# Designing an antibody against the toxin MazF

A tyrosine on a loop of the bacterial toxin MazF meets all three heavy-chain binding loops of the starting antibody. Elsewhere in the site, the target's lysines and arginines face acidic antibody side chains.

Target: MKRGEIRTLQADGYASKPRPLVIVQSDAVDRFDSVITCLLTSYDSSDIDTRVRLEPSPENGLNKVSYVMTDKIVTVDRKLLGYQVGVVDDAAMANIGRQLMRVLGLL

Starting design: VH: QVQLVQSGAEVKKPGASVKVSCKGSGYTFSRGIMHWVRQAPGQRLEWIGEIILEFGTAKYNQKFKGRVTLTVDISASTAYMELSSLRSEDTAVYYCARNDPYDFDISGPVIWGQGTLVTVSS VL: DVVMTQSPLSLPVTPGEPASISCRSSQSLYEEDEPADLNWYLQKPGQSPQLLIYGASNRFSGVPDRFSGSGSGTDFTLKISRVEAEDVGVYYCMQAYGSPITFGQGTKVEIK

Structure prediction before any mutation:
Amino acid sequence: MKRGEIRTLQADGYASKPRPLVIVQSDAVDRFDSVITCLLTSYDSSDIDTRVRLEPSPENGLNKVSYVMTDKIVTVDRKLLGYQVGVVDDAAMANIGRQLMRVLGLL
Amino acid sequence: QVQLVQSGAEVKKPGASVKVSCKGSGYTFSRGIMHWVRQAPGQRLEWIGEIILEFGTAKYNQKFKGRVTLTVDISASTAYMELSSLRSEDTAVYYCARNDPYDFDISGPVIWGQGTLVTVSS
Amino acid sequence: DVVMTQSPLSLPVTPGEPASISCRSSQSLYEEDEPADLNWYLQKPGQSPQLLIYGASNRFSGVPDRFSGSGSGTDFTLKISRVEAEDVGVYYCMQAYGSPITFGQGTKVEIK
Repeated sequence: MKRGEIRTLQADGYASKPRPLVIVQSDAVDRFDSVITCLLTSYDSSDIDTRVRLEPSPENGLNKVSYVMTDKIVTVDRKLLGYQVGVVDDAAMANIGRQLMRVLGLL
Repeated sequence: QVQLVQSGAEVKKPGASVKVSCKGSGYTFSRGIMHWVRQAPGQRLEWIGEIILEFGTAKYNQKFKGRVTLTVDISASTAYMELSSLRSEDTAVYYCARNDPYDFDISGPVIWGQGTLVTVSS
Repeated sequence: DVVMTQSPLSLPVTPGEPASISCRSSQSLYEEDEPADLNWYLQKPGQSPQLLIYGASNRFSGVPDRFSGSGSGTDFTLKISRVEAEDVGVYYCMQAYGSPITFGQGTKVEIK
């Protein structure tokens, strides 16, 4: 599991819903059984500038316009991650990083 | 064309086990989740569990804990459900059903197999 | 477990007339920025279930527009604006919000 991968989440409180997420944790931080992620939604978030729009592509594996919700940071046990949907491109990952700094008050 | 084809009907005695197969075609089999659902005669649909096909990681309805095992053979594009210690109450049609691995707005079963009748009688 | 309760359990209809099926969940299916995880299925006689409605209100591909879903939280409704003979069968609501996935009792729709 590496930074920029889109995977599904299988959380205990939510049966069978394939919740897409982006791994945002640095690959250099890999000693934990958990991983830091941001949830994705297809719900229109174009008016929320801290949510990063992703166009569907063969590389990211999405079939609809989606938004990386930097306001929905979720630490998940690696065992709860499902199949890999795809990978976010480098430009979008850089933008996600900038929006995470905004949401966390680091800018 | 996406299809799920299940193994044929089975007649079992109480205490035996049954293993139902579900072969997928027309899509990348390893992608997504396979659900298993049963329906006893005249009863509602009952979810048995699910398996993440890529990893073979399963989650079970606690009602079946200890009696059901879900597995997958990716190279054969086939998922399996094994139910042990069969009782007459386990007489049902058993379905496999996959999610849509590309549309995250759709939760749960989307494409269903034809069903497999398992009859448990003494 | 989340209990799904359908009403009515039997629904005889006259062709061309509307039909309405209610589904209530024992706990809220609400989630911020997500559709409710509530689906409707039709099981025609002798067939596997087929998906009609997902996310409480979205028609699945190929489903006629006479089918519509509505509701939120704990109360959901499936409507058929004009019942046709091919619509007979058992209708199930299903929640995928909580584990395990659970179905309603079914509503048998038949021509009277």

All structures and outcomes here come from computation, with nothing measured experimentally. Numbering is sequential along each chain and follows no antibody scheme. Each step modifies the running best, initially the starting design.

## Step 1

Problem: Heavy-chain Pro101 packs against target Tyr83 and hydrogen-bonds to it through the backbone, while light-chain framework residue Tyr54 grazes target Lys64. What does heavy-chain P101S + light-chain Y54K do?

Solution: Predicted binding is much weaker, and no reliable pose emerges. Serine may loosen a loop that proline stiffens, or the new lysine may repel target Lys64.

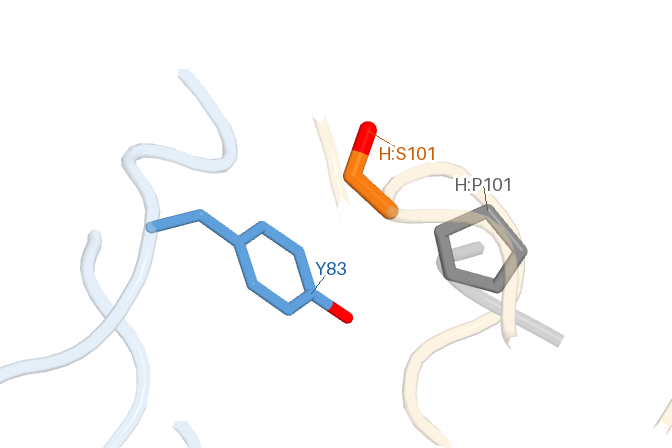
Heavy-chain P101S beside target Tyr83, with the old side chain gray, the new one orange and the target blue. These views use one predicted model apiece and draw its polar contacts as dashes; a bond that most other predictions lack is treated as absent in the text.

## Step 2

Problem: Heavy-chain Arg31 rests on target Tyr83, and heavy-chain Phe55 on target Gly82. How does R31V + F55D fare?

Solution: Predicted affinity is about the same, so neither substitution is kept. Valine still meets target Tyr83, but aspartate finds no steady partner. New contacts with that tyrosine from heavy-chain Ile33, Ile52 and Asn99 may compensate.

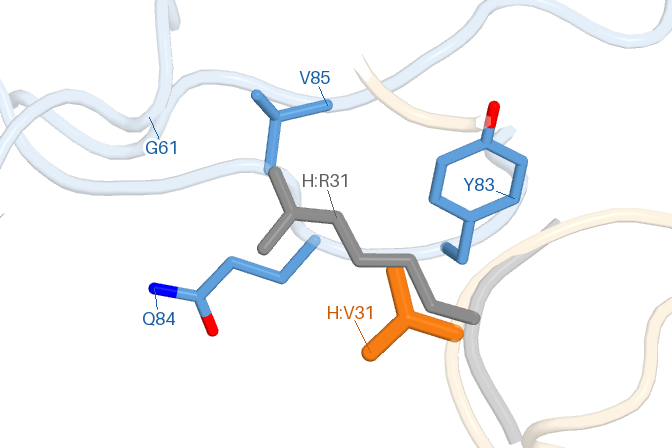
Heavy-chain R31V near target Tyr83, Gln84 and Val85.

## Step 3

Problem: Light-chain Glu32 forms a salt bridge with target Lys72, and light-chain Ile101 lies against target Ser16. What follows from E32Q + I101W?

Solution: The pair is predicted to weaken binding. With the pose uncertain, lost charge and crowding by tryptophan are only possible explanations.

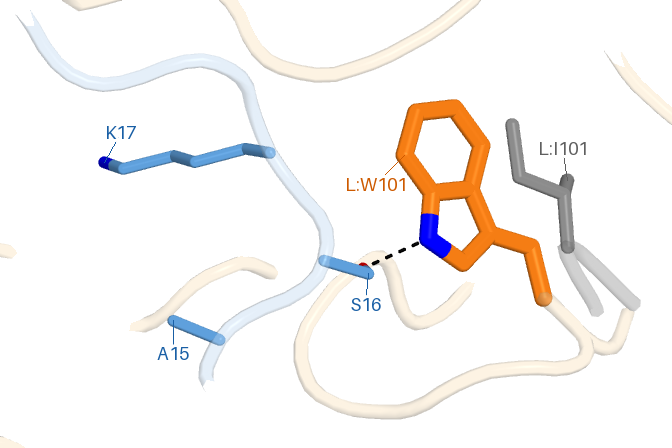
Light-chain I101W near target Ala15, Ser16 and Lys17.

## Step 4

Problem: Heavy-chain Glu54 touches target Tyr83, and heavy-chain Asp103 pairs with target Lys64. What happens with E54I + D103Y?

Solution: Predicted affinity is far lower. The antibody cannot be placed confidently, but removing two acids plausibly reduces attraction to this basic site.

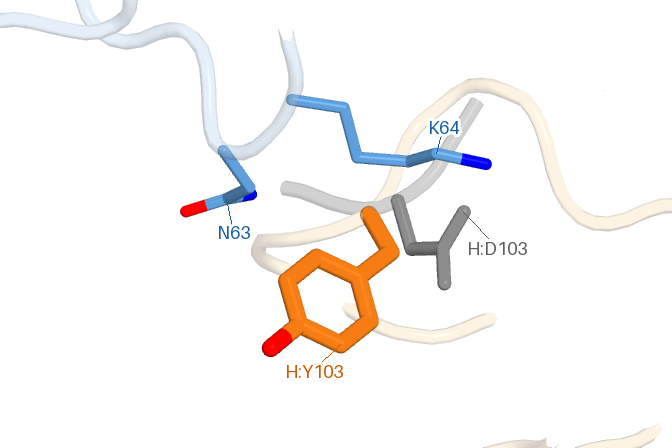
Heavy-chain D103Y beside target Asn63 and Lys64.

## Step 5

Problem: The backbone of heavy-chain Tyr102 hydrogen-bonds to target Asn63. Heavy-chain Asp105 hydrogen-bonds to target Ser42 and forms a salt bridge with target Lys64. How does Y102F + D105L compare?

Solution: The modelled interface deteriorates. Phenylalanine preserves the backbone bond, while leucine packs against target Pro20 and Lys64, probably a poor exchange for aspartate's polar bonds.

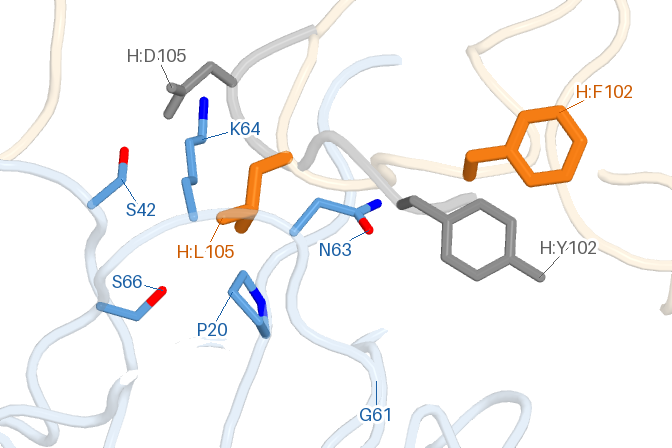
Heavy-chain Y102F + D105L near target Pro20, Ser42, Asn63 and Lys64.

## Step 6

Problem: Heavy-chain Gly32 skims target Tyr83, and heavy-chain Phe104 covers target Pro20 and Val85. What does G32L + F104L change?

Solution: Predicted binding holds level, and the running best stays. Heavy-chain Leu32 makes no lasting contact, but heavy-chain Leu104 covers the same nonpolar pair, suggesting that this patch accepts a nonaromatic side chain.

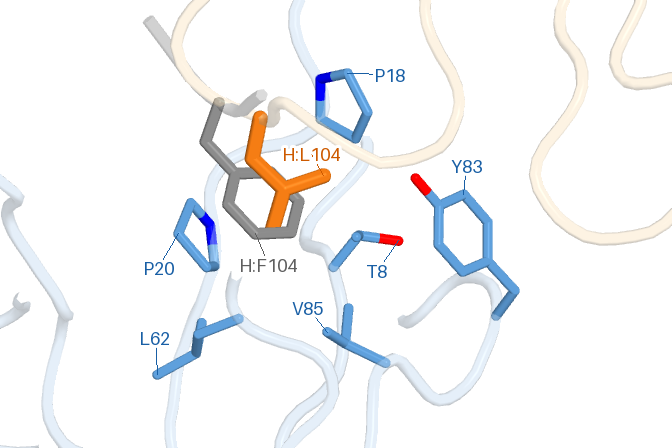
Heavy-chain F104L among target Thr8, Pro18, Pro20 and Val85.

## Step 7

Problem: Heavy-chain Lys59 hydrogen-bonds to the backbone of target Ala11, and light-chain Glu32 pairs with target Lys72. What about heavy-chain K59N + light-chain E32W?

Solution: This is a poorer predicted binder. Asparagine only brushes target Gln10, and tryptophan leans on target Lys72 without balancing its charge. Light-chain Glu31 and Glu34 also lose salt bridges, so a disrupted charge network may be responsible.

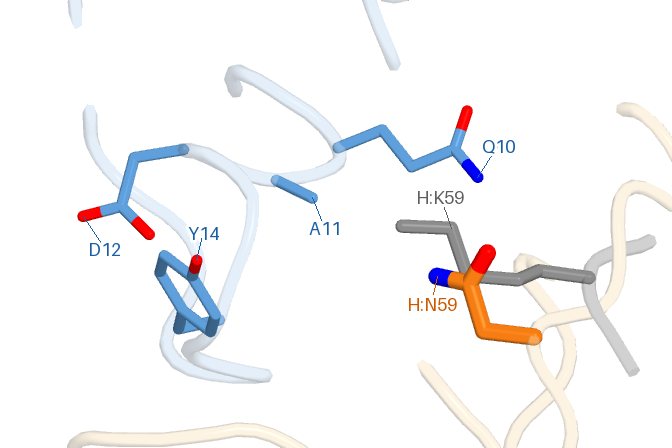
Heavy-chain K59N near target Gln10, Ala11 and Asp12.

## Step 8

Problem: Heavy-chain Arg31 contacts target Tyr83, while light-chain Ala96 scarcely reaches target Ala15. How does heavy-chain R31V + light-chain A96Y perform?

Solution: Predicted affinity hardly moves, and the pair is dropped. Valine retains the packing, and the new tyrosine only skims the target. Gains elsewhere, including a salt bridge from heavy-chain Glu54 to target Arg7, may offset losses such as the bridge from heavy-chain Asp103 to target Lys64.

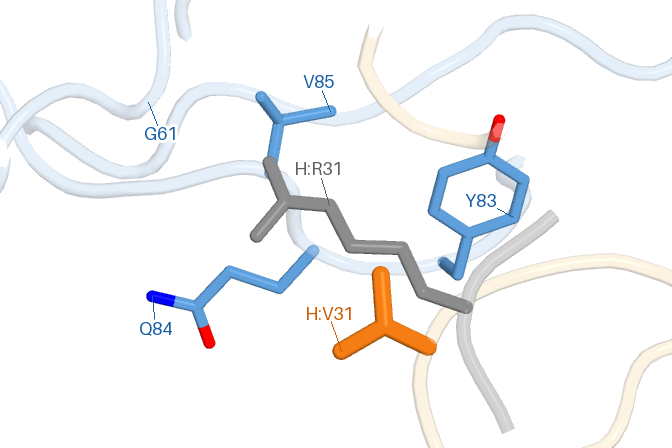
Heavy-chain R31V with target Gly61, Tyr83, Gln84 and Val85.

## Step 9

Problem: Heavy-chain Arg31 sits against target Tyr83, and heavy-chain Asp105 engages target Ser42 and Lys64. What results from R31S + D105T?

Solution: Predicted binding is weaker. Serine has no steady contact, and threonine offers only a hydrogen bond to target Lys64. Lost packing, lost charge or both could explain it.

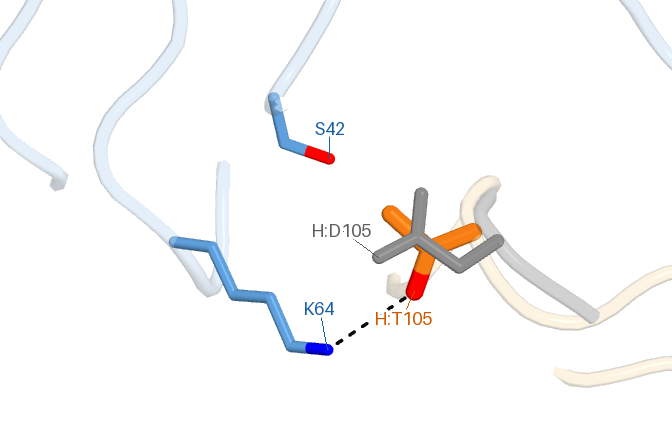
Heavy-chain D105T beside target Ser42 and Lys64.

## Step 10

Problem: Heavy-chain Asn99 lightly touches target Pro18 and Tyr83, and light-chain Glu31 pairs with target Arg19. What does heavy-chain N99F + light-chain E31D do?

Solution: The modelled interface is comparable, leaving the running best in place. Phenylalanine packs against target Pro18, while the shorter aspartate loses the salt bridge. The effects may cancel.

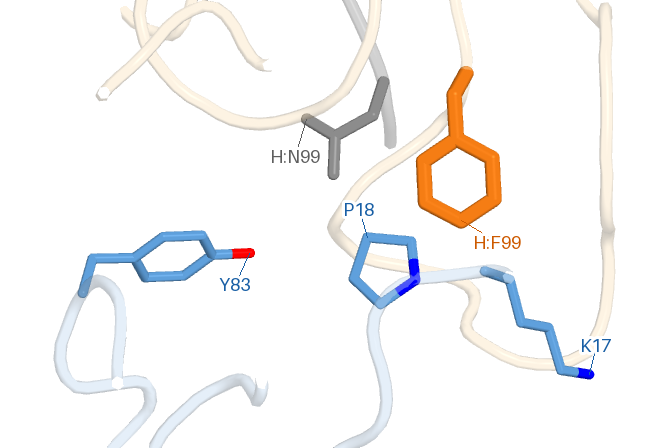
Heavy-chain N99F near target Lys17, Pro18 and Tyr83.

## Step 11

Problem: Heavy-chain Glu50 hydrogen-bonds to target Gln10 and Ser16, and light-chain Ala96 grazes target Ala15. How does heavy-chain E50H + light-chain A96F fare?

Solution: Predicted affinity is lower, with no dependable pose to inspect. Histidine may fail to reproduce glutamate's hydrogen bonds, though phenylalanine's bulk could also contribute.

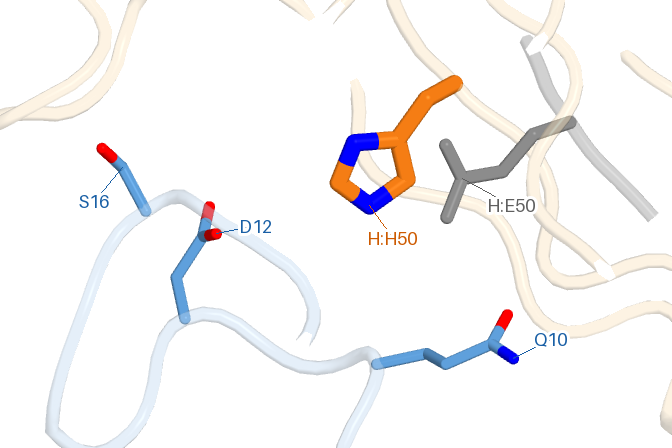
Heavy-chain E50H near target Gln10, Asp12 and Ser16.

## Step 12

Problem: Heavy-chain Arg31 rests on target Tyr83, and light-chain Ser99 just reaches target Ala15. What follows from heavy-chain R31H + light-chain S99Y?

Solution: The pair is predicted to strengthen binding and enters the running best. Histidine keeps the contact with target Tyr83, and tyrosine hydrogen-bonds to the backbone of target Ser16. Together with added heavy-chain packing, this seems to outweigh the salt bridges lost by light-chain Glu31 and Glu32.

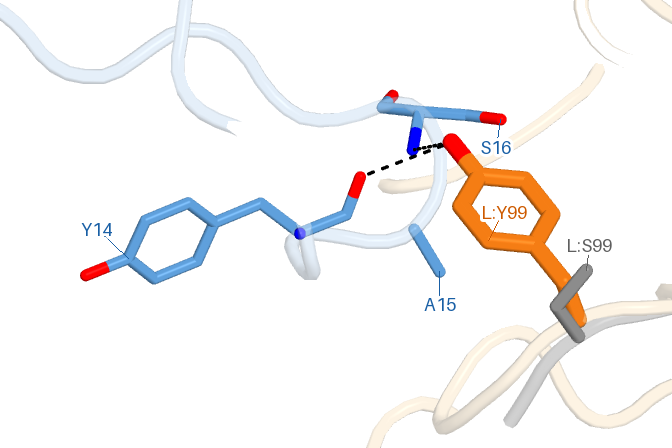
Light-chain S99Y near target Tyr14, Ala15 and Ser16, with the old binder laid onto the new pose.

## Step 13

Problem: Heavy-chain Asp105 bonds with target Ser42 and Lys64, while heavy-chain Ser107 brushes target Ala15, Ser16 and Lys17. What happens with D105N + S107I?

Solution: The result is a poorer predicted binder. Isoleucine packs against target Lys17, and asparagine keeps the bond to target Ser42 but loses the salt bridge. As in steps 5 and 9, the missing charge is a likely cause.

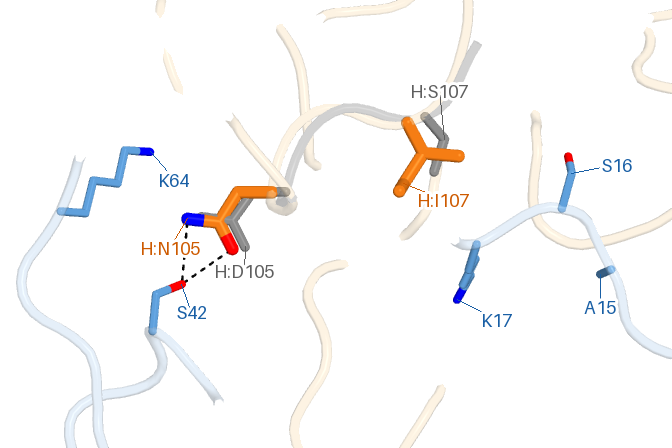
Heavy-chain D105N + S107I near target Lys17, Ser42 and Lys64.

## Step 14

Problem: Heavy-chain Ile33 lies against target Ser16, and light-chain Tyr97 skims target Ala15. How does heavy-chain I33Y + light-chain Y97L compare?

Solution: The modelled interface improves, and both substitutions are carried forward. The new tyrosine spans target Ser16, Lys17 and Pro18, while leucine touches the target only lightly. Light-chain Glu31 and Glu32 regain their salt bridges, although light-chain Asp37 loses its own. The ring's broader coverage plausibly helps, but neither substitution is tested alone.

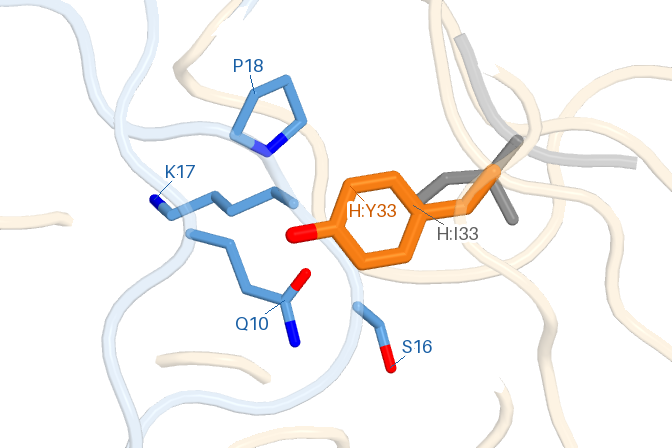
Heavy-chain I33Y with target Gln10, Ser16, Lys17 and Pro18.

## Step 15

Problem: Heavy-chain Ser107 grazes target Ala15 through Lys17, and light-chain Tyr99 now rests on target Tyr14. What does heavy-chain S107A + light-chain Y99S do?

Solution: Predicted binding is essentially unchanged, so the running best stands. Serine loses the tyrosine's contact, but target Lys17 gains packing from alanine and a salt bridge from light-chain Asp37. Either these compensate or that tyrosine contributes little here.

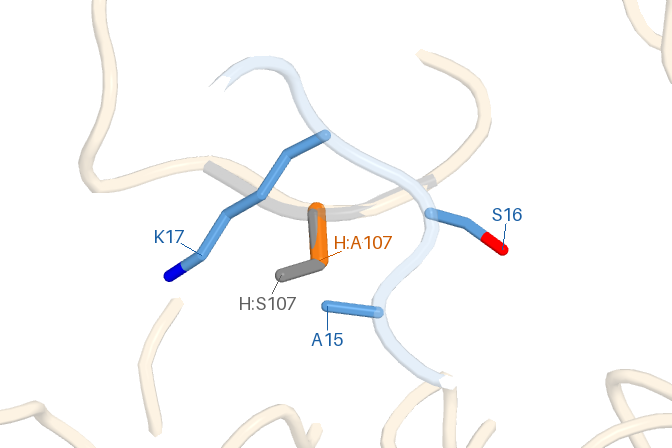
Heavy-chain S107A near target Ala15, Ser16 and Lys17.

## Step 16

Problem: Heavy-chain Ser107 brushes the same target loop, while light-chain Ala36 has no steady partner. What results from heavy-chain S107A + light-chain A36I?

Solution: Predicted affinity stays similar, and neither substitution is adopted. Alanine and light-chain Asp37 again engage target Lys17, while isoleucine remains unengaged. The contacts do not explain why these additions bring no gain.

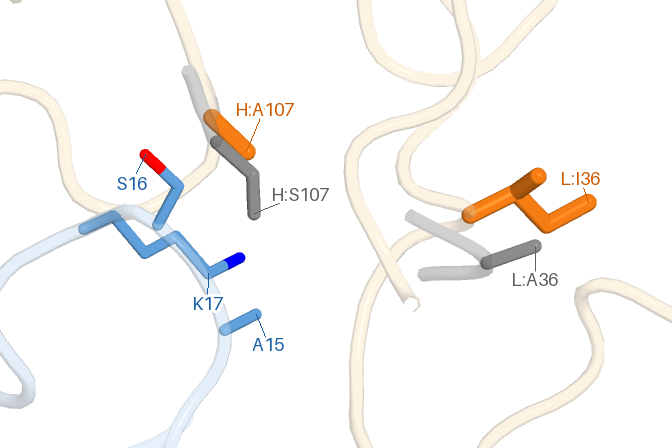
Heavy-chain S107A + light-chain A36I with target Ala15, Ser16 and Lys17.

## What MazF wants from a binder

The overall best comes from step 14 and carries heavy-chain R31H + I33Y and light-chain Y97L + S99Y. Its predicted binding is far stronger than the starting design's, with moderate confidence in the modelled interface.

Final design: VH: QVQLVQSGAEVKKPGASVKVSCKGSGYTFSHGYMHWVRQAPGQRLEWIGEIILEFGTAKYNQKFKGRVTLTVDISASTAYMELSSLRSEDTAVYYCARNDPYDFDISGPVIWGQGTLVTVSS VL: DVVMTQSPLSLPVTPGEPASISCRSSQSLYEEDEPADLNWYLQKPGQSPQLLIYGASNRFSGVPDRFSGSGSGTDFTLKISRVEAEDVGVYYCMQALGYPITFGQGTKVEIK

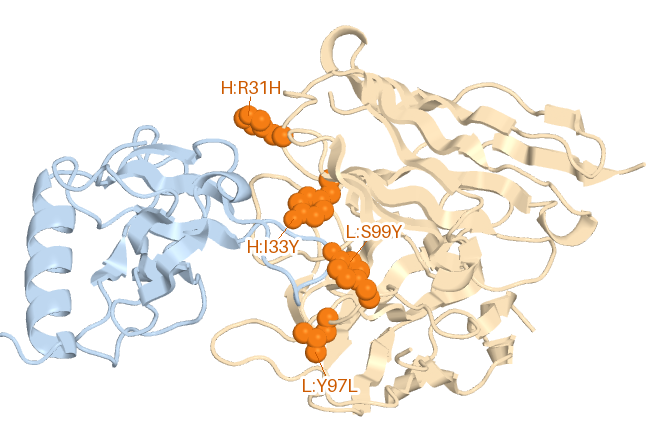
The final complex, with the target pale blue, the binder pale orange and side chains that differ from the start as orange spheres.

Because substitutions come in pairs, preferences at single positions are inferences. The predictions favor acids facing the target's basic residues: heavy-chain Asp103 and especially Asp105 at target Lys64, and light-chain Glu31, Glu32, Asp33 and Glu34 among target Lys17, Arg19, Arg51 and Lys72. Some individual bridges can lapse when other contacts form.

They also favor rings against the target's loops, with heavy-chain His31 on target Tyr83 and heavy-chain Tyr33 across target Ser16 to Pro18, though light-chain Tyr99 appears replaceable. Target Pro20 and Val85 suit a hydrophobic residue at heavy-chain position 104, and heavy-chain Pro101 and Glu50 look worth preserving for their hydrogen bonds.

Above all, the predictions favor keeping the interface acids, since every pair that replaces one with a nonacidic residue lowers predicted affinity, even when it adds packing.